# Exploring a minibinder for a Comamonas HIT domain protein

The target is a HIT domain-containing protein from Comamonas sp. BIGb0124.

Target sequence: MRTMTPSANPAACKYCTPPSQPRAHDMPFVQGLRCSELFLFPDQTHFGRAVLALDSHHTELFQLSASKLAAFMADVADVAAVIQQISRCDKVNYASYGDVFSHLHMHVVPKHREDFDWGRPFDLESRSPCLLDPTQRDALVARFRDGLSLRLQASASARR

Starting minibinder: MVEIEIEVPEEQLQAVLRRLARAAYEAKLDAIAYLLTDPDGRNFINLELSVRNDEELERFRSWL

All structures and binding effects here are computed estimates that only experiments could confirm.

## 1. What does Q14P/I32R do to the starting binder?

Result: Predicted affinity is lower, so the starting design remains the parent, the best design so far. In the binder's first helix, P14 still rests against target F47 but loses glutamine's hydrogen bond to the target's I86 backbone. In the second strand, R32 keeps isoleucine's contact with target P129 but loses L131. Either loss could outweigh the new contacts of binder L35 with target F47 and C130.

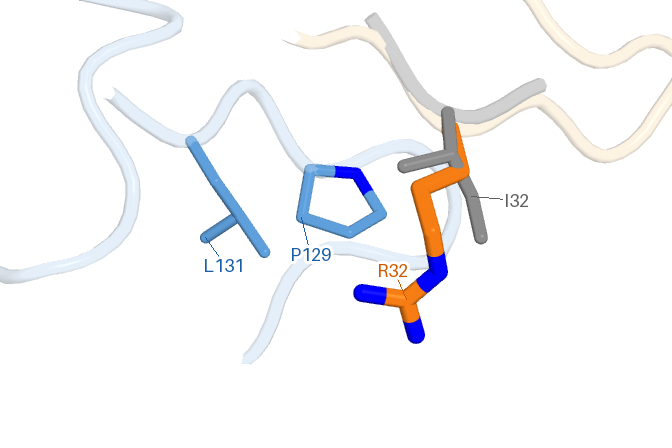
I32R beside target P129 and L131, with the old side chain gray, the new one orange and target residues blue. Throughout, dashed lines are the polar contacts of just the one model drawn; the description keeps to bonds found in a majority of the models.

## 2. How does K28Y/T37Y fare?

Result: The modelled interaction gets much weaker, and the mutant cannot be placed reliably. The parent's loop residue K28 has no lasting target contact, whereas its T37 touches target T135 and hydrogen-bonds to D133 and Q136. Tyrosine may be too large for that polar site.

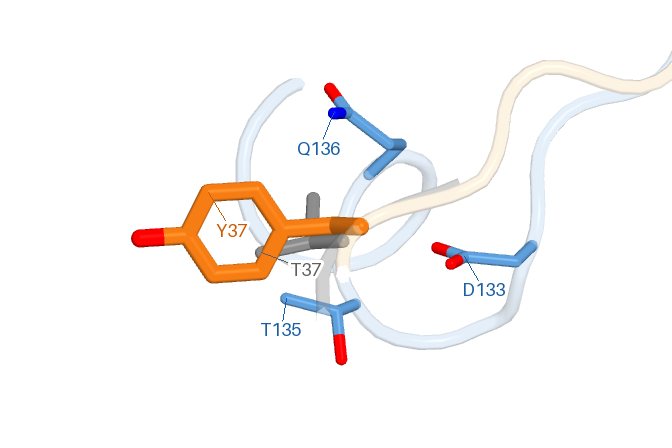
T37Y with target D133, T135 and Q136.

## 3. What happens with L29Q/I32Y/A33G?

Result: This combination is predicted to be severely damaging, leaving the binding mode uncertain. In the parent, L29 only grazes the target, I32 lies against target P129 and L131, and A33 forms backbone hydrogen bonds with that same pair. Flexible glycine could loosen this strand pairing, though the other mutations may contribute.

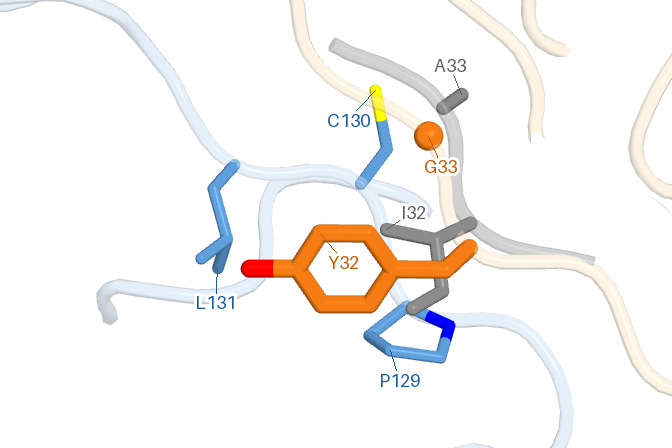
A33G and I32Y with target P129, C130 and L131.

## 4. What is the effect of Y25K/L36T?

Result: Predicted affinity is far lower, with no dependable model of the complex. The parent's Y25, in the first helix, leans on target F116 and hydrogen-bonds to R120, while its L36 touches target D133. Lysine removes the ring and may put a positive charge near R120, but its effect cannot be separated from that of L36T.

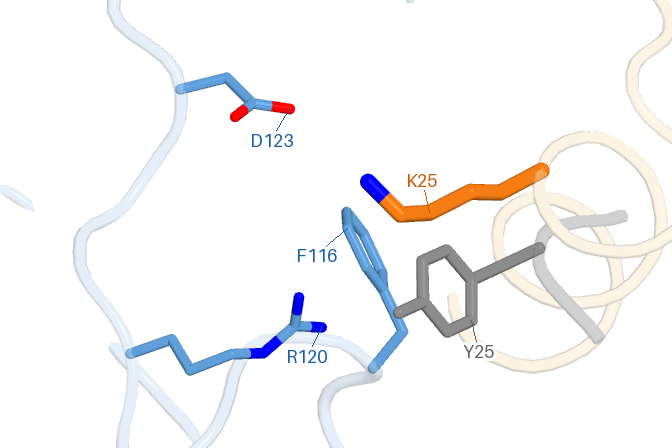
Y25K with target F116, R120 and D123.

## 5. What about Y25Q/A31E?

Result: The pair is predicted to diminish binding sharply, and the mutant finds no clear position. Glutamine can hydrogen-bond but lacks the aromatic face that Y25 offers target F116. Binder A31 bonds to target S128 through its backbone, and a larger, charged residue may fit poorly there.

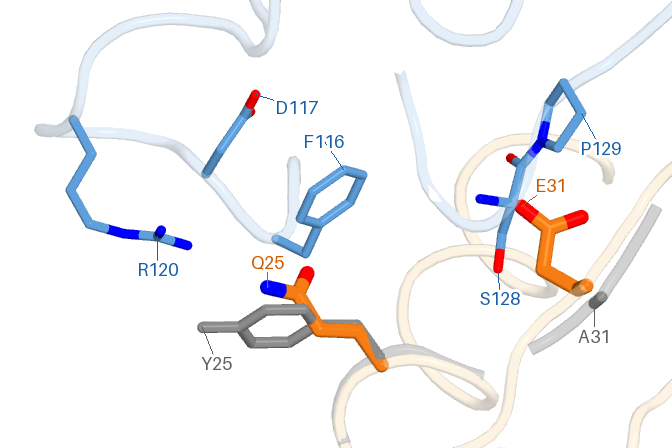
A31E and Y25Q laid onto the parent's pose, with target F116, R120, S128 and P129.

## 6. How does L13E/A33L/Y34R compare?

Result: These mutations are predicted to be tolerated without a gain, so the parent stays. Binder position 13 only brushes target Q136 either way. L33 preserves the backbone bonds and the contact with target C130. R34 largely gives up tyrosine's contact with target L131, and binder I32 loses target P129. The intact strand pairing may be why so little changes.

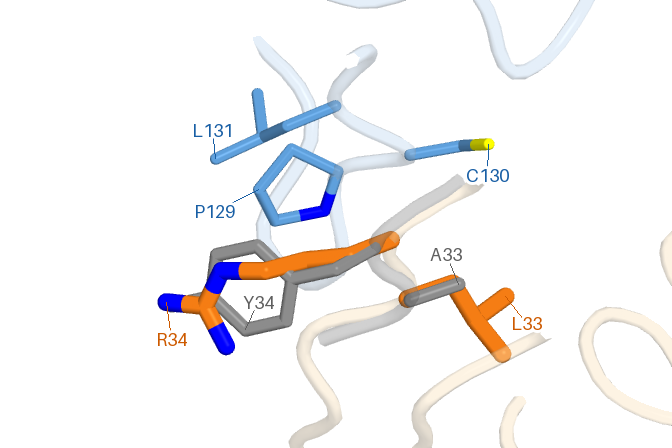
A33L and Y34R with target P129, C130 and L131.

## 7. What does Q14H/A24P do?

Result: The modelled interaction gets far weaker, and its geometry is unresolved. Histidine replaces a glutamine that reaches target F47 and I86. Binder A24 hardly meets the target, but proline there could distort the helix next to Y25.

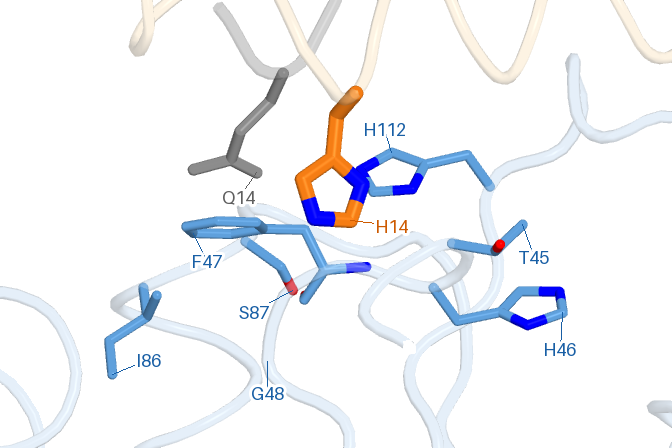
Q14H laid onto the parent's pose, with target residues including F47, I86 and H112.

## 8. How does the strand respond to L35Y/L36N?

Result: Predicted affinity is much lower. Y35 retains leucine's backbone bonds to target L131 and D133 and its contacts with L132 and Q136, even adding a hydrogen bond to Q136. However, N36 pulls back from target D133, and binder T37 loses target T135. These modest losses do not fully explain so large a drop.

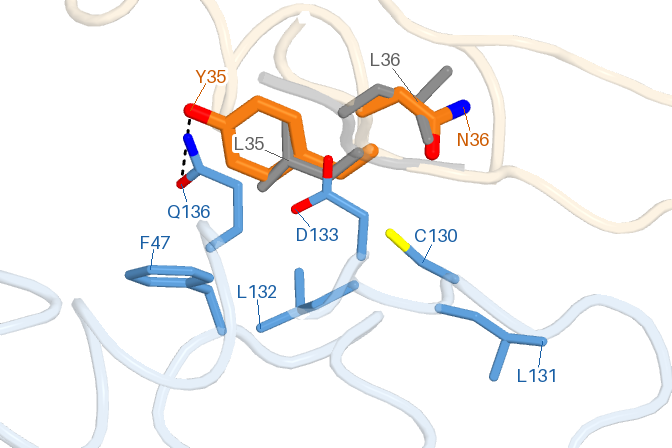
L35Y and L36N with target residues including F47, L132, D133 and Q136.

## 9. What follows from R22Y/A24Y/Y25F?

Result: The trio is predicted to be highly damaging and yields no trustworthy complex. The parent's R22 lies against target F116 and hydrogen-bonds to the backbone of E114 and D115, a reach tyrosine is unlikely to copy. F25 lacks the hydroxyl for bonding to target R120, and Y24 adds bulk. Any of these could be responsible.

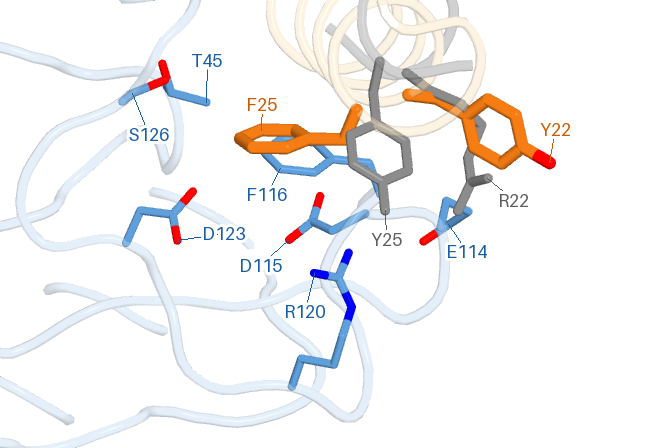
Y25F and R22Y laid onto the parent's pose, with target residues including E114, D115, F116 and R120.

## 10. How does the helix take L17I/R18Q/Y25L?

Result: Predicted affinity is again far lower, with the placement in doubt. In the parent, L17 touches target C130, and R18 both rests on and hydrogen-bonds to target H112. Glutamine has a shorter reach, and L25 offers neither ring nor hydroxyl, so several helix contacts may weaken together.

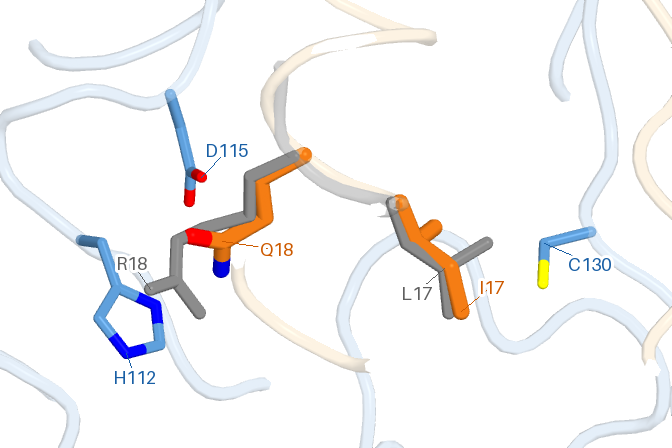
R18Q and L17I laid onto the parent's pose, with target H112, D115 and C130.

## 11. What does R18H/K28Q change?

Result: The modelled interaction gets much weaker, and no arrangement is convincing. Since binder K28 makes no stable target contact, R18H is the likelier cause. Histidine, like glutamine, may be too short to reproduce arginine's hold on target H112.

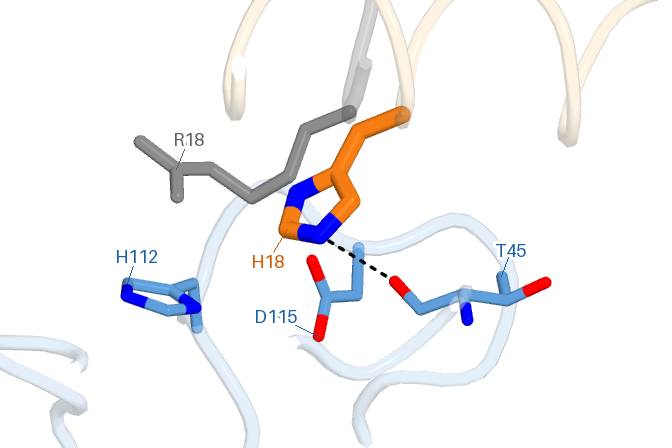
R18H with target T45, H112 and D115.

## 12. What happens with L35M/L36K?

Result: The pair is predicted to boost binding, and this mutant becomes the parent. M35 keeps leucine's backbone bonds and its contacts with target L132 and Q136, and also reaches F47. Flexible methionine may suit this pocket better than leucine or rigid tyrosine. K36 still lies against target D133, now with a complementary charge, although no salt bridge appears.

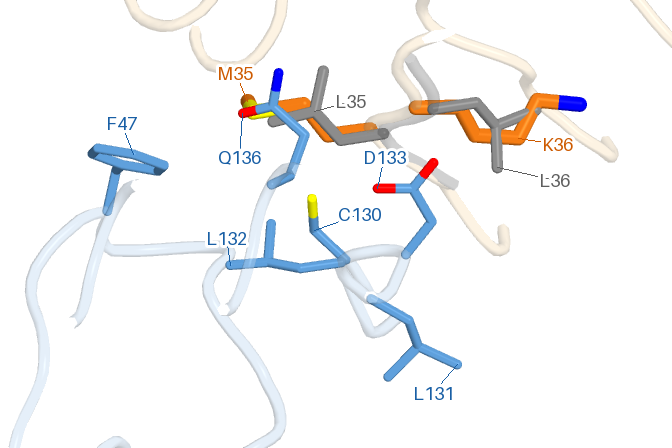
L35M and L36K with target residues including F47, L132, D133 and Q136.

## 13. How does Q14A/T37I fare?

Result: Predicted affinity is much lower, and the mutant has no well-defined position. Alanine shortens the side chain facing target F47 and I86. Isoleucine keeps threonine's branching but lacks its hydroxyl, which probably costs the hydrogen bond to target Q136.

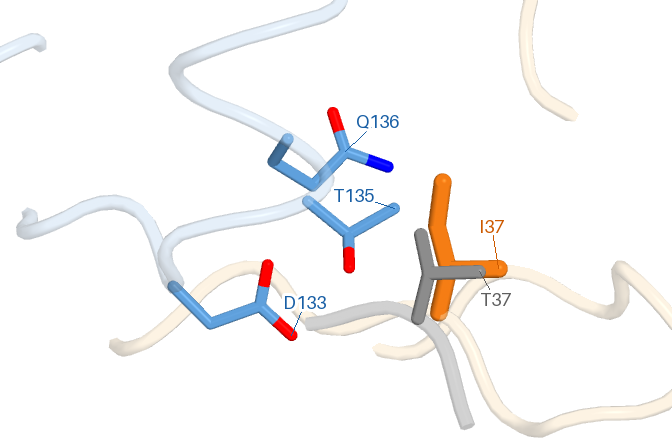
T37I with target D133, T135 and Q136.

## 14. What is the effect of L17N/D30E/A33T?

Result: The modelled interaction gets stronger, and all three mutations are carried forward. In the parent, loop residue D30 only skims target S128, whereas the longer E30 lies along target R127 and forms a salt bridge with it, a plausible source of the gain. T33 preserves the strand pairing, while N17 makes less contact with target C130 than leucine does. Binder M35 trades target F47 and Q136 for C130, and binder Q14 loses its bond to target I86.

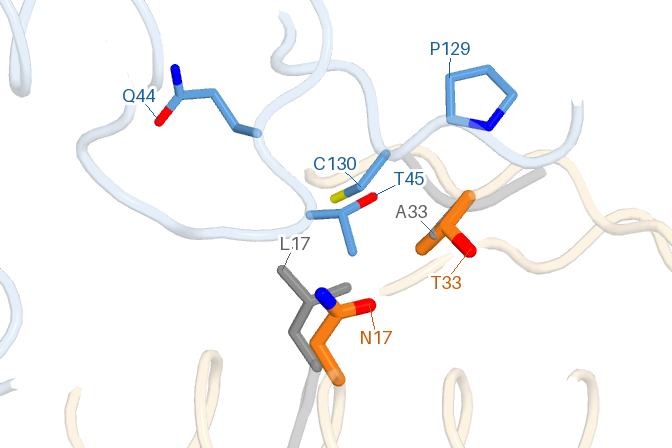
A33T and L17N with target Q44, T45, P129 and C130.

## 15. What does R22V/T37H do?

Result: This mutant is predicted to diminish binding. V22 still touches target F116 but cannot make arginine's hydrogen bonds to the target backbone. H37 keeps its backbone bond to target D133 and contacts T135 and Q136, yet loses the hydrogen bond to Q136. Binder K36 also leaves target D133. Close contact alone seems a poor substitute for these polar links.

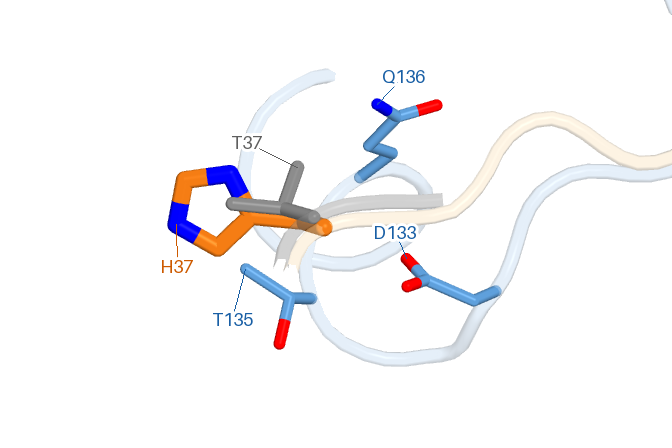
T37H with target D133, T135 and Q136.

## 16. How does A21Y/N43G compare?

Result: Predicted affinity is far lower. Where binder A21 touches only target F116, Y21 adds T45 and hydrogen-bonds to S126 and the S128 backbone. In the binder's third strand, G43 loses asparagine's bond to target Q136, although binder E10 gains one. Binder N17 replaces T33 against target C130. The contacts leave the drop unexplained, but tyrosine may crowd the interface or glycine may destabilize the strand.

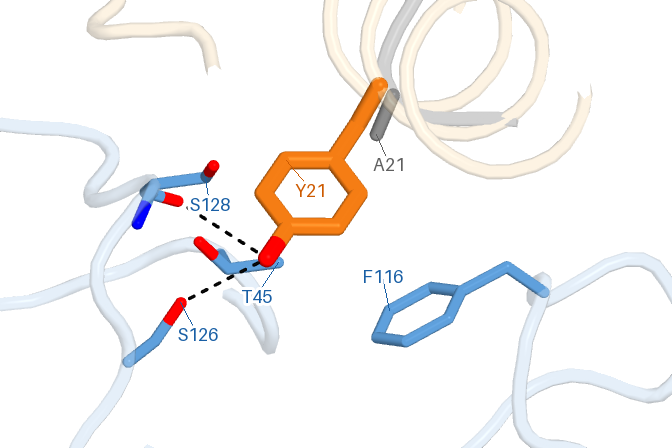
A21Y with target T45, F116, S126 and S128.

## 17. What about E10Q/Q14P?

Result: The pair is predicted to be advantageous and is kept. Q10, in the first helix, hydrogen-bonds to target Q136, whereas the parent's E10 has no steady partner. P14 retains target F47, binder M35 regains it, and binder N17 takes over target C130 from T33. Q14P also appears in the first mutant, but this parent already lacks the bond to target I86, so proline may cost less here.

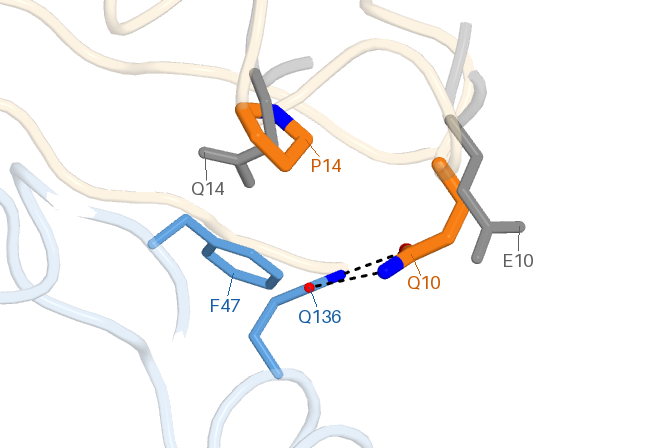
Q14P and E10Q with target F47 and Q136.

## What does this target want from a binder?

The best design carries E10Q/Q14P/L17N/D30E/A33T/L35M/L36K. Its predicted affinity is far higher than that of the starting binder, and its interface is modelled with confidence.

Final minibinder: MVEIEIEVPQEQLPAVNRRLARAAYEAKLEAITYMKTDPDGRNFINLELSVRNDEELERFRSWL

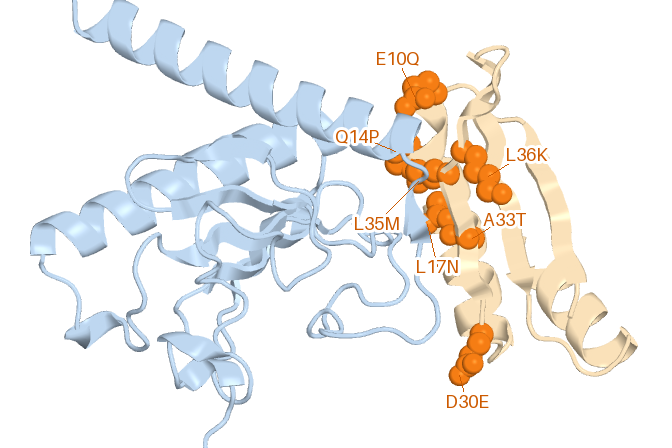
The final complex, with the target pale blue, the binder pale orange and side chains that differ from the start as orange spheres.

The predictions favor a binder strand whose backbone bonds along target S128 to D133. Position 33 accepts alanine, leucine or threonine. A flexible hydrophobic M35 fits against target F47, C130 and L132, with K36 beside target D133 and a long acidic E30 meeting target R127. Small, hydroxyl-bearing T37 joins Q10 and N43 in hydrogen-bonding to target Q136.

On the helix, the models favor long arginines at 18 and 22 for target H112 and the E114 backbone. They also favor a small A21 and an aromatic Y25 against target F116, with the tyrosine bonding to R120.

Every mutant that replaces binder R18, R22, Y25 or T37 has lower predicted affinity. So do those with glycine at 33 or 43, proline at 24, or tyrosine at 21 or 35. These are the changes to avoid, though each is tested alongside others and its individual effect remains an inference.